Scientist: The target is a CBS domain-containing protein: MDIRDIMTKKIEYIDAEASVYDAIEKMVDKRIRSLLVRSKEEAGGMGVITVRDIAFRVIGTGGDPQKITVAEITSKPLICVQPDATLDLVLGLMQQSNVSRVFVCNEQKPCGVISIMDVVGGALIERARQGHGS

The starting nanobody, numbered sequentially along its chain, is: DVQLVESGGGLVQPGGSLRLSCAASESKVSEYHMAWYRQGPGEQRELVAVILTSGKIVYADSVKGRFTISRDNAKNMVYLLMSNLRPEDTAVYYCNRLSFYPWGQGTQVTVSS

Here is the predicted structure of the unmutated complex.
């Protein structure tokens, strides 16, 4: 199973100084559950903000999304693999780093994100295909 | 800019060993997930070993049991000990972060009789 076939190819960005409210609006508008967080520094400064982090760290605590910055709830460092990384390597990284998603980067540019649910969904689709071919 | 410099490559016979070194000049290797990659002739760069900020390690199946990644925080170095080398391990080896970061020049490893 090729991670390029199961990854989500939509990647959107947000500046670290933006509000959590802006992050929510972009996630809803683009129908995505995570954003890459850019800082003013290009090298090594990226993190990730997720719907889950917003729900638990801002909404669930009664915080005001307009007054909390993306930087305050960003996860770092970012985990990124090449598009031809094996599924076993990706799952090993998820397990060992205790994350449910990693980013896929081609020549230092993000081109996708792969979640544990993408892996499970891809496995179910492949099983259904093999059920017809026997 | 943070620069990563790979060294320690060379020509080795099948079954031999090499230790690669990665020196970081501007950032602490303990603060990032660090990795070794390799690129064989006409191939894409592939990830072979990762050492996480926690110290946990992940290997590609093709190198498990033969390669060992390690980190020396005091010297600000990352290492790749390669043993039982095979001709298919011939590649340019790069260290990098497991994230966006510029590539170094790499170090050539050639395994041939």
């Amino acid at each position: 199973m090729d991670i390029r076939d199961i990854m989500t190819k939509k990647i959107e960005y947000i500046d670290a100084e933006a509000s959590v409210y802006d992050a929510i609006e972009k996630m809803v508008d683009k129908r995505i559950r995570s954003l890459l967080v850019r800082s003013k520094e290009e090298a090594g400064g990226m993190g990730v903000i997720t719907v889950r982090d917003i729900a638990f760290r801002v909404i669930g605590t009664g915080g005001d999304p307009q007054k909390i910055t993306v930087a305050e709830i960003t996860s770092k460092p970012l985990i990124c693999v090449q598009p031809d990384a094996t599924l076993d390597l990706v799952l090993g990284l998820m397990q060992q780093s205790n994350v449910s998603r990693v980013f896929v980067c081609n020549e230092q540019k993000p081109c996708g994100v792969i979640s544990i649910m993408d892996v499970v969904g891809g496995a179910l689709i492949e099983r259904a295909r093999q059920g017809h071919g026997s | 800019d943070v620069q990563l410099v790979e060294s320690g490559g060379g020509l080795v016979q099948p079954g031999g060993s090499l230790r690669l070194s990665c020196a970081a000049s501007e950032s602490k290797v303990s603060e990032y997930h660090m990795a070794w990659y390799r690129q064989g002739p006409g191939e894409q760069r592939e990830l072979v070993a990762v050492i996480l900020t926690s110290g946990k390690i992940v290997y590609a199946d093709s190198v498990k049991g033969r390669f060992t990644i390690s980190r020396d925080n005091a010297k600000n170095m990352v290492y790749l000990l390669m043993s039982n080398l095979r001709p298919e391990d011939t590649a340019v080896y790069y260290c990098n972060r497991l994230s966006f970061y510029p590539w170094g020049q790499g170090t050539q490893v050639t395994v041939s009789s």

All structures and binding effects here are computed rather than measured, and may be mistaken.

What does p.Ser99Asn do in the binder's CDR3?

Colleague: It is predicted to bind worse. A small hydroxyl gives way to a longer amide, but neither version docks reliably, so no contact explains the difference.

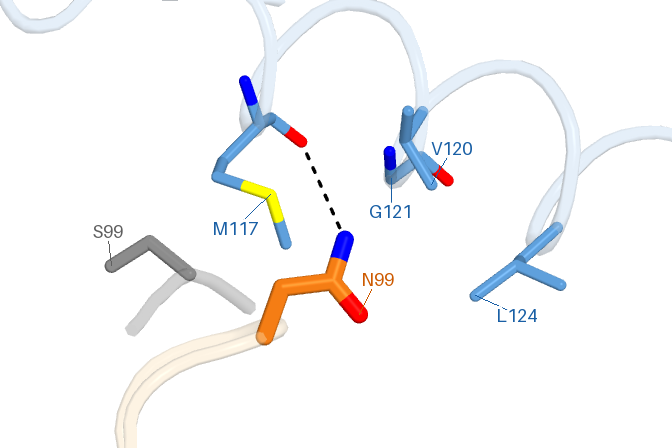
p.Ser99Asn near target Val120 and Leu124, with the old binder overlaid on the new pose, the old side chain gray, the new one orange and target residues blue. The close-ups each come from a single predicted structure, whose polar contacts are dashed; the text counts only contacts that most of the models share.

Scientist: And p.Ser99Lys?

Colleague: That mutant is less likely to bind, by the model. Lysine adds length and a positive charge, and the binder's placement remains uncertain.

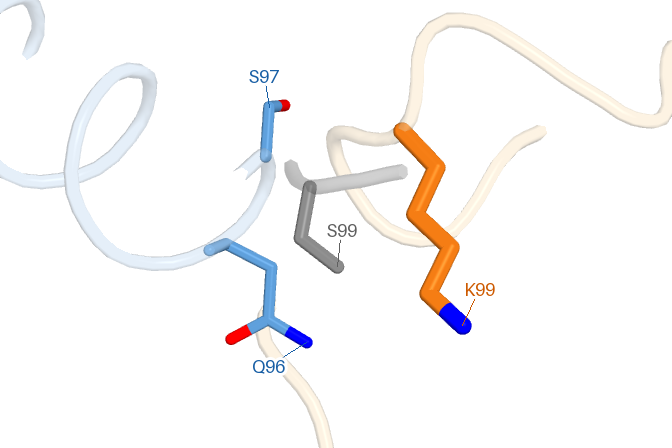
p.Ser99Lys near target Gln96 and Ser97, with the old binder overlaid.

Scientist: What about p.Val58Leu in CDR2, with p.Leu98Tyr and p.Tyr101Phe in CDR3?

Colleague: The combination is computed to be unfavorable. Two side chains grow and one loses its hydroxyl, but their effects can't be separated.

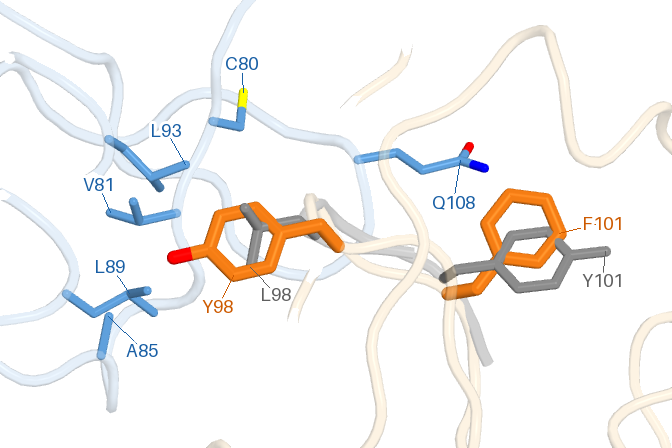
p.Leu98Tyr and p.Tyr101Phe near target Cys80, Leu93 and Gln108, with the old binder overlaid.

Scientist: Suppose CDR2 takes p.Val50Phe, p.Leu52Asp and p.Ile57Pro.

Colleague: Binding is predicted to be worse. Added bulk, a new negative charge or proline's backbone constraint could each contribute, though there is no trustworthy interface to check.

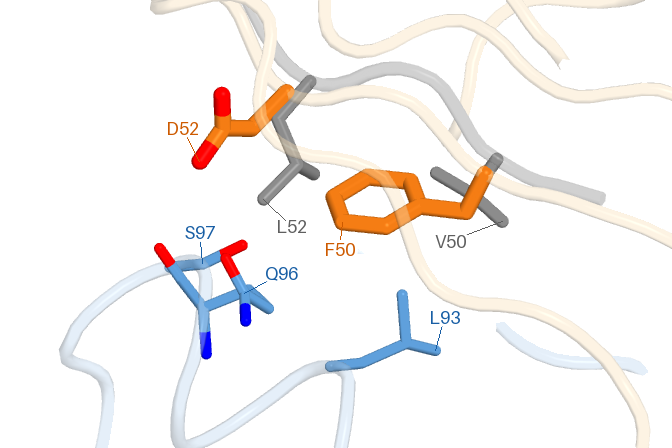
p.Val50Phe and p.Leu52Asp near target Leu93, Gln96 and Ser97.

Scientist: How does p.His33Phe fare with p.Ile57Leu and p.Asn96Tyr, one substitution in each CDR?

Colleague: The model makes this mutant less likely to bind. Two polar side chains become larger aromatics and an aliphatic one changes shape, without settling the binder on a site.

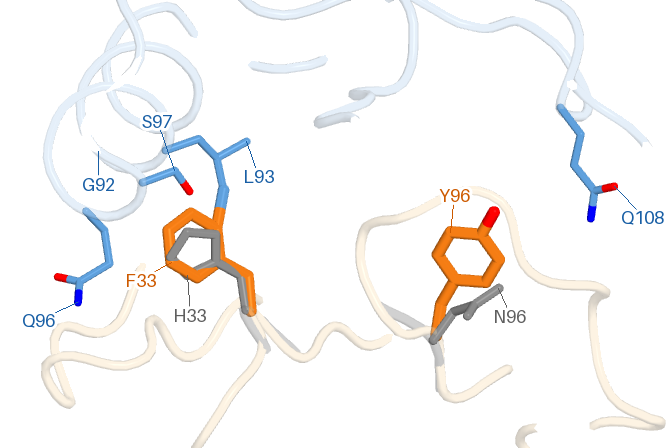
p.His33Phe and p.Asn96Tyr near target Leu93, Gln96 and Gln108, with the old binder overlaid.

Scientist: And p.Phe100Trp alone, in CDR3?

Colleague: It is computed to be unfavorable. Tryptophan offers a broader ring and a hydrogen-bond donor, but no dependable contact emerges for either.

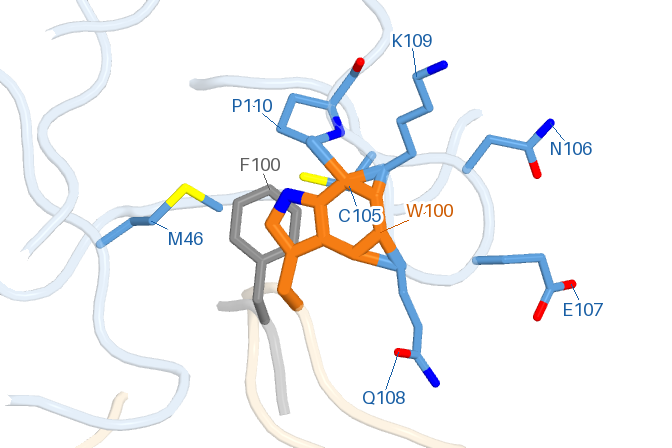
p.Phe100Trp near target Glu107, Gln108 and Lys109.

Scientist: What happens with p.Tyr32Phe in CDR1, plus p.Val58Arg and p.Leu98Phe?

Colleague: They are predicted to bind worse together. CDR1 loses a hydroxyl, CDR2 gains a charge and CDR3 gains a ring. The docking is too uncertain to single one out.

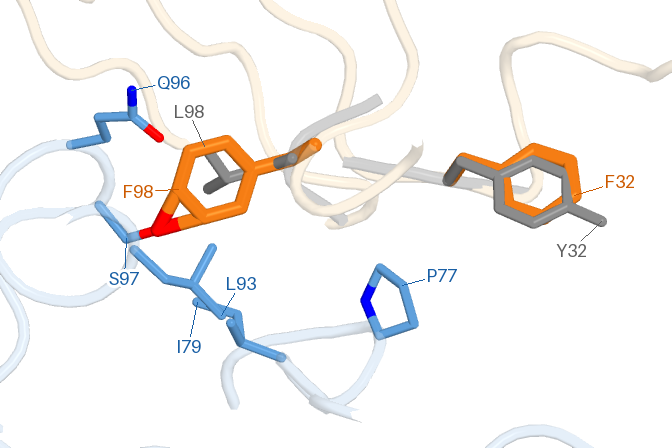
p.Leu98Phe and p.Tyr32Phe near target Pro77, Ile79 and Leu93, with the old binder overlaid.

Scientist: How about p.Ser99Arg?

Colleague: By the model, binding is less likely. Like lysine, arginine is long and positive, and it too leaves the binder without a well-defined position.

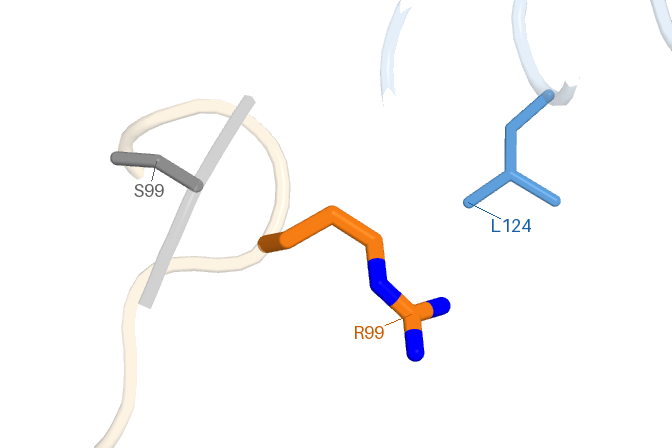
p.Ser99Arg near target Leu124, with the old binder overlaid.

Scientist: What of p.Tyr59Trp in CDR2, with p.Leu98Ile and p.Ser99Gln?

Colleague: This set is computed to be unfavorable. It enlarges positions 59 and 99 and moves the branch at 98 closer to the backbone. No reliable contacts show which matters.

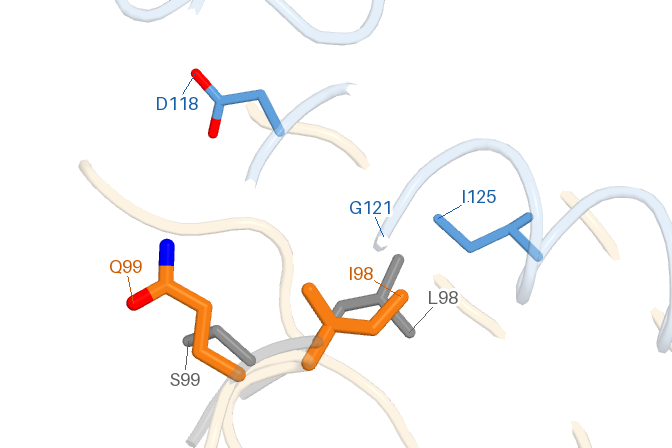
p.Leu98Ile and p.Ser99Gln near target Asp118, Gly121 and Ile125, with the old binder overlaid.

Scientist: And p.Leu52Met and p.Thr53Ser in CDR2, with p.Ser99Phe?

Colleague: That mutant is predicted to bind worse, again with unresolved docking, so the parent sequence is still the starting one. Every replacement for Ser99 so far is larger, which may suggest limited room, although some come with other substitutions.

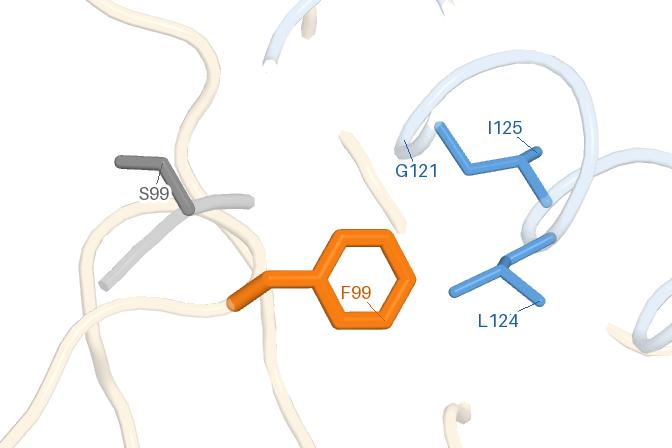
p.Ser99Phe near target Gly121, Leu124 and Ile125, with the old binder overlaid.

Scientist: What does p.Tyr59Ser do by itself?

Colleague: It is predicted to bind better, and becomes the parent sequence. The binder now takes a defined position on the target, yet Ser59 makes no lasting contact there. The benefit is presumably indirect: removing the ring may let neighbouring CDR2 residues seat themselves.

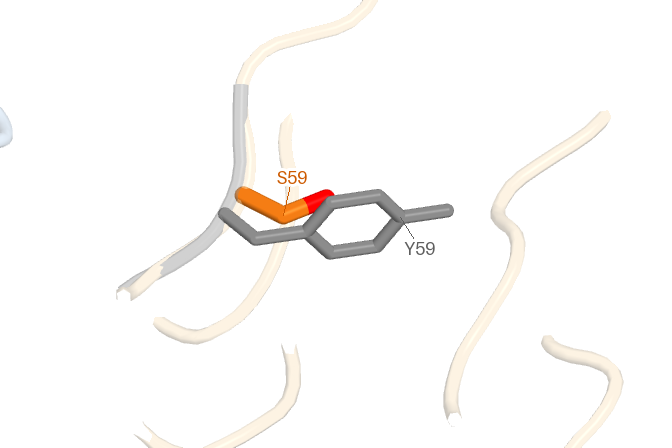
p.Tyr59Ser, with no target residue close enough to be drawn.

Scientist: On that background, what about p.Leu98Tyr alone?

Colleague: It is predicted to bind far worse. In the parent sequence, Leu98 rests against target Ile79 and Leu93, and its backbone hydrogen-bonds to that of target Cys80. With tyrosine, the defined docking is lost. A long, rigid ring with a polar tip probably fits this hydrophobic patch poorly.

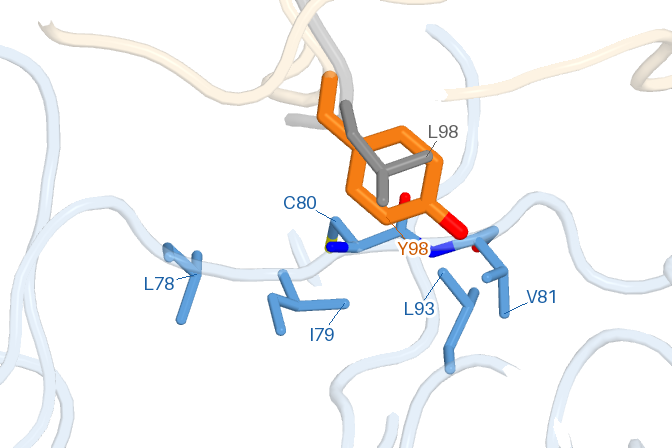
p.Leu98Tyr near target Ile79, Cys80 and Leu93, with the mutant laid onto the earlier design's pose.

Scientist: And p.Leu52Phe with p.Leu98Ile and p.Phe100Pro?

Colleague: That mutant is much less likely to bind, by the model, and has no settled placement. Besides altering Leu98, it replaces binder Leu52, which lies against target Gln96 and Ser97, and binder Phe100, which covers target Glu107, Gln108 and Lys109. Proline removes a ring's broad surface and constrains the loop, but any of the three could be responsible.

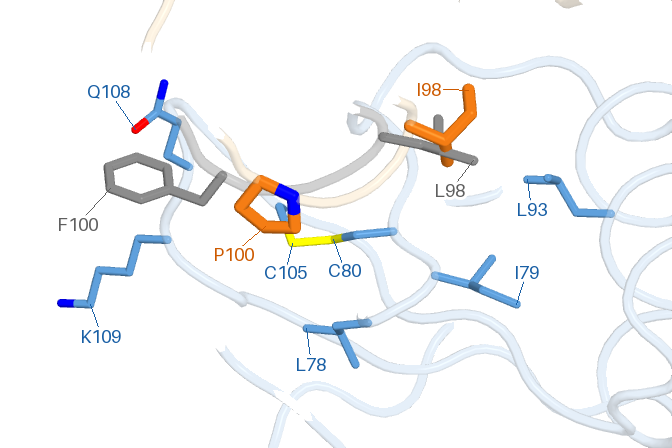
p.Phe100Pro and p.Leu98Ile near target Ile79, Leu93 and Gln108.

Scientist: What comes of p.Thr53Leu?

Colleague: It is computed to be strongly unfavorable. Binder Thr53 nestles against target Pro77, whereas the leucine mutant has no reliable docking. Proline is a plausible hydrophobic partner, so the trouble may be leucine's extra length or the loss of threonine's hydroxyl.

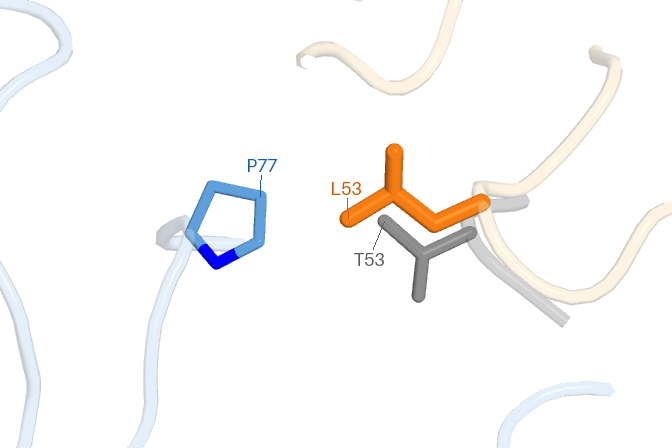
p.Thr53Leu near target Pro77.

Scientist: How do p.Leu52Val, p.Val58Thr and p.Phe100Tyr fare?

Colleague: Predicted binding is far worse, and the docking again becomes uncertain. Binder Val58 normally sits on the target helix at Gly92, Leu93 and Gln96, where threonine would introduce a hydroxyl. Valine at 52 has less reach toward target Gln96 and Ser97, and the ring at 100 also gains a hydroxyl. Each looks conservative, and their shares of the loss are unknown.

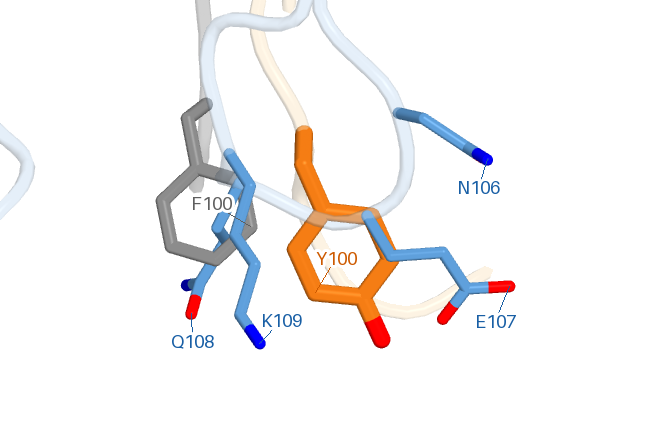
p.Phe100Tyr near target Glu107, Gln108 and Lys109.

Scientist: What about p.Tyr101Ser?

Colleague: This mutant is much more likely to bind, by the model, and becomes the parent sequence. Tyr101 has no consistent contact with the target, while Ser101 hydrogen-bonds through its backbone to target Gln108.

The interface also shifts. Binder His33 and Ser99 gain hydrogen bonds to the backbone of target Pro77 and Cys80, respectively, and binder Ala60 meets target Leu89. Binder Leu98 gives up its bond to target Cys80 and its contact with Leu93, and binder Phe100 leaves target Lys109. Shedding the ring seems to let CDR3 settle into a better polar fit.

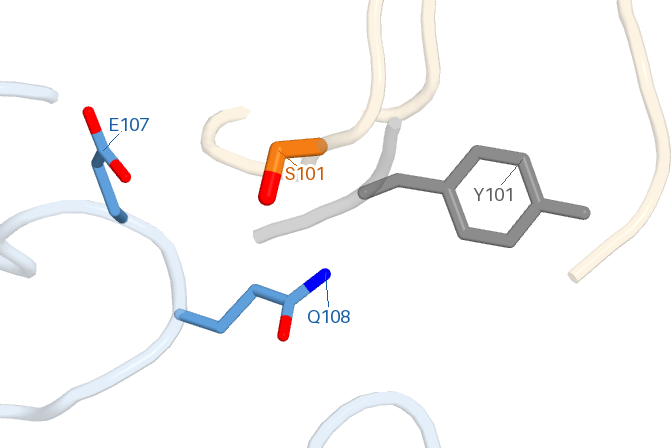
p.Tyr101Ser near target Glu107 and Gln108, with the old binder overlaid.

Scientist: And p.Glu31Asp and p.Tyr32Trp in CDR1, with p.Ile57Thr?

Colleague: The combination is computed to be favorable, and all three are kept. Binder Tyr32 only grazes target Gly44 and Pro77, while Trp32 lies firmly against Gly45 and Pro77. A broad, flat ring suits the surface offered by glycine and proline. Binder position 31 just brushes target Pro77 before and after, as 57 does target Gln96. Tryptophan is therefore the likeliest contributor, though no mutant isolates it.

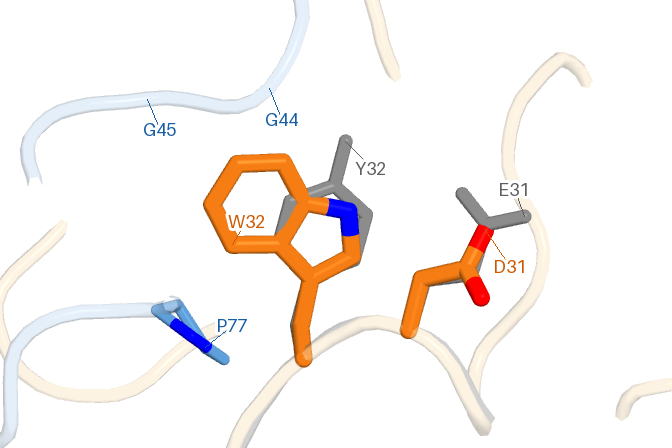
p.Tyr32Trp and p.Glu31Asp near target Gly44, Gly45 and Pro77.

Scientist: Which design comes out best overall?

Colleague: The one carrying p.Glu31Asp, p.Tyr32Trp, p.Ile57Thr, p.Tyr59Ser and p.Tyr101Ser, which is predicted to bind far better than the start, with a confidently modelled interface: DVQLVESGGGLVQPGGSLRLSCAASESKVSDWHMAWYRQGPGEQRELVAVILTSGKTVSADSVKGRFTISRDNAKNMVYLLMSNLRPEDTAVYYCNRLSFSPWGQGTQVTVSS

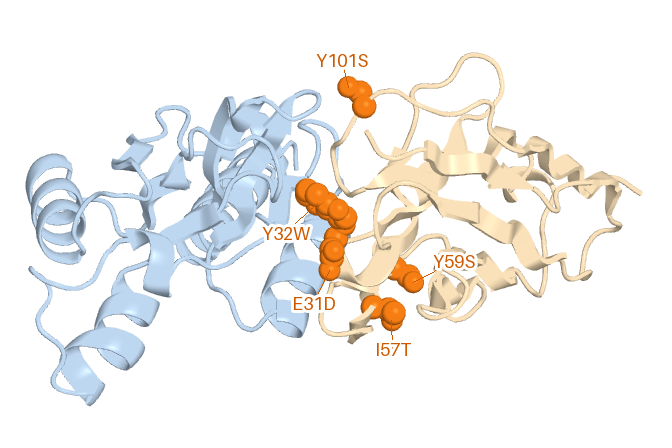
The whole final complex, with the target pale blue, the binder pale orange and side chains that differ from the start as orange spheres.

Scientist: So what does this target want from a binder?

Colleague: The predictions favor mostly hydrophobic cover for the target helix running from Leu89 to Ser97. Binder Leu47 and Ala60 meet Leu89, Val50 meets Leu93, Val58 spans the helix face, and Leu52 reaches Gln96 and Ser97. Around target Pro77, they favor a broad aromatic at binder position 32, a hydrogen-bonding histidine at 33 and a compact threonine at 53.

In CDR3, they favor leucine at 98 against target Cys80 and phenylalanine at 100 against target Gln108, along with small polar residues. Binder Ser99 hydrogen-bonds to the target backbone from Cys80 to Gln82, and both it and binder Ser101 bond to target Gln108.

The predictions argue against tyrosine at binder positions 59, 98 and 101 and leucine at 53, and more tentatively against enlarging Ser99. Substitutions at 52 and 58 appear only in unfavorable combinations, so those positions call for caution. The two tyrosine-to-serine changes suggest that removing bulk with no steady target contact can improve the modelled fit of the residues around it.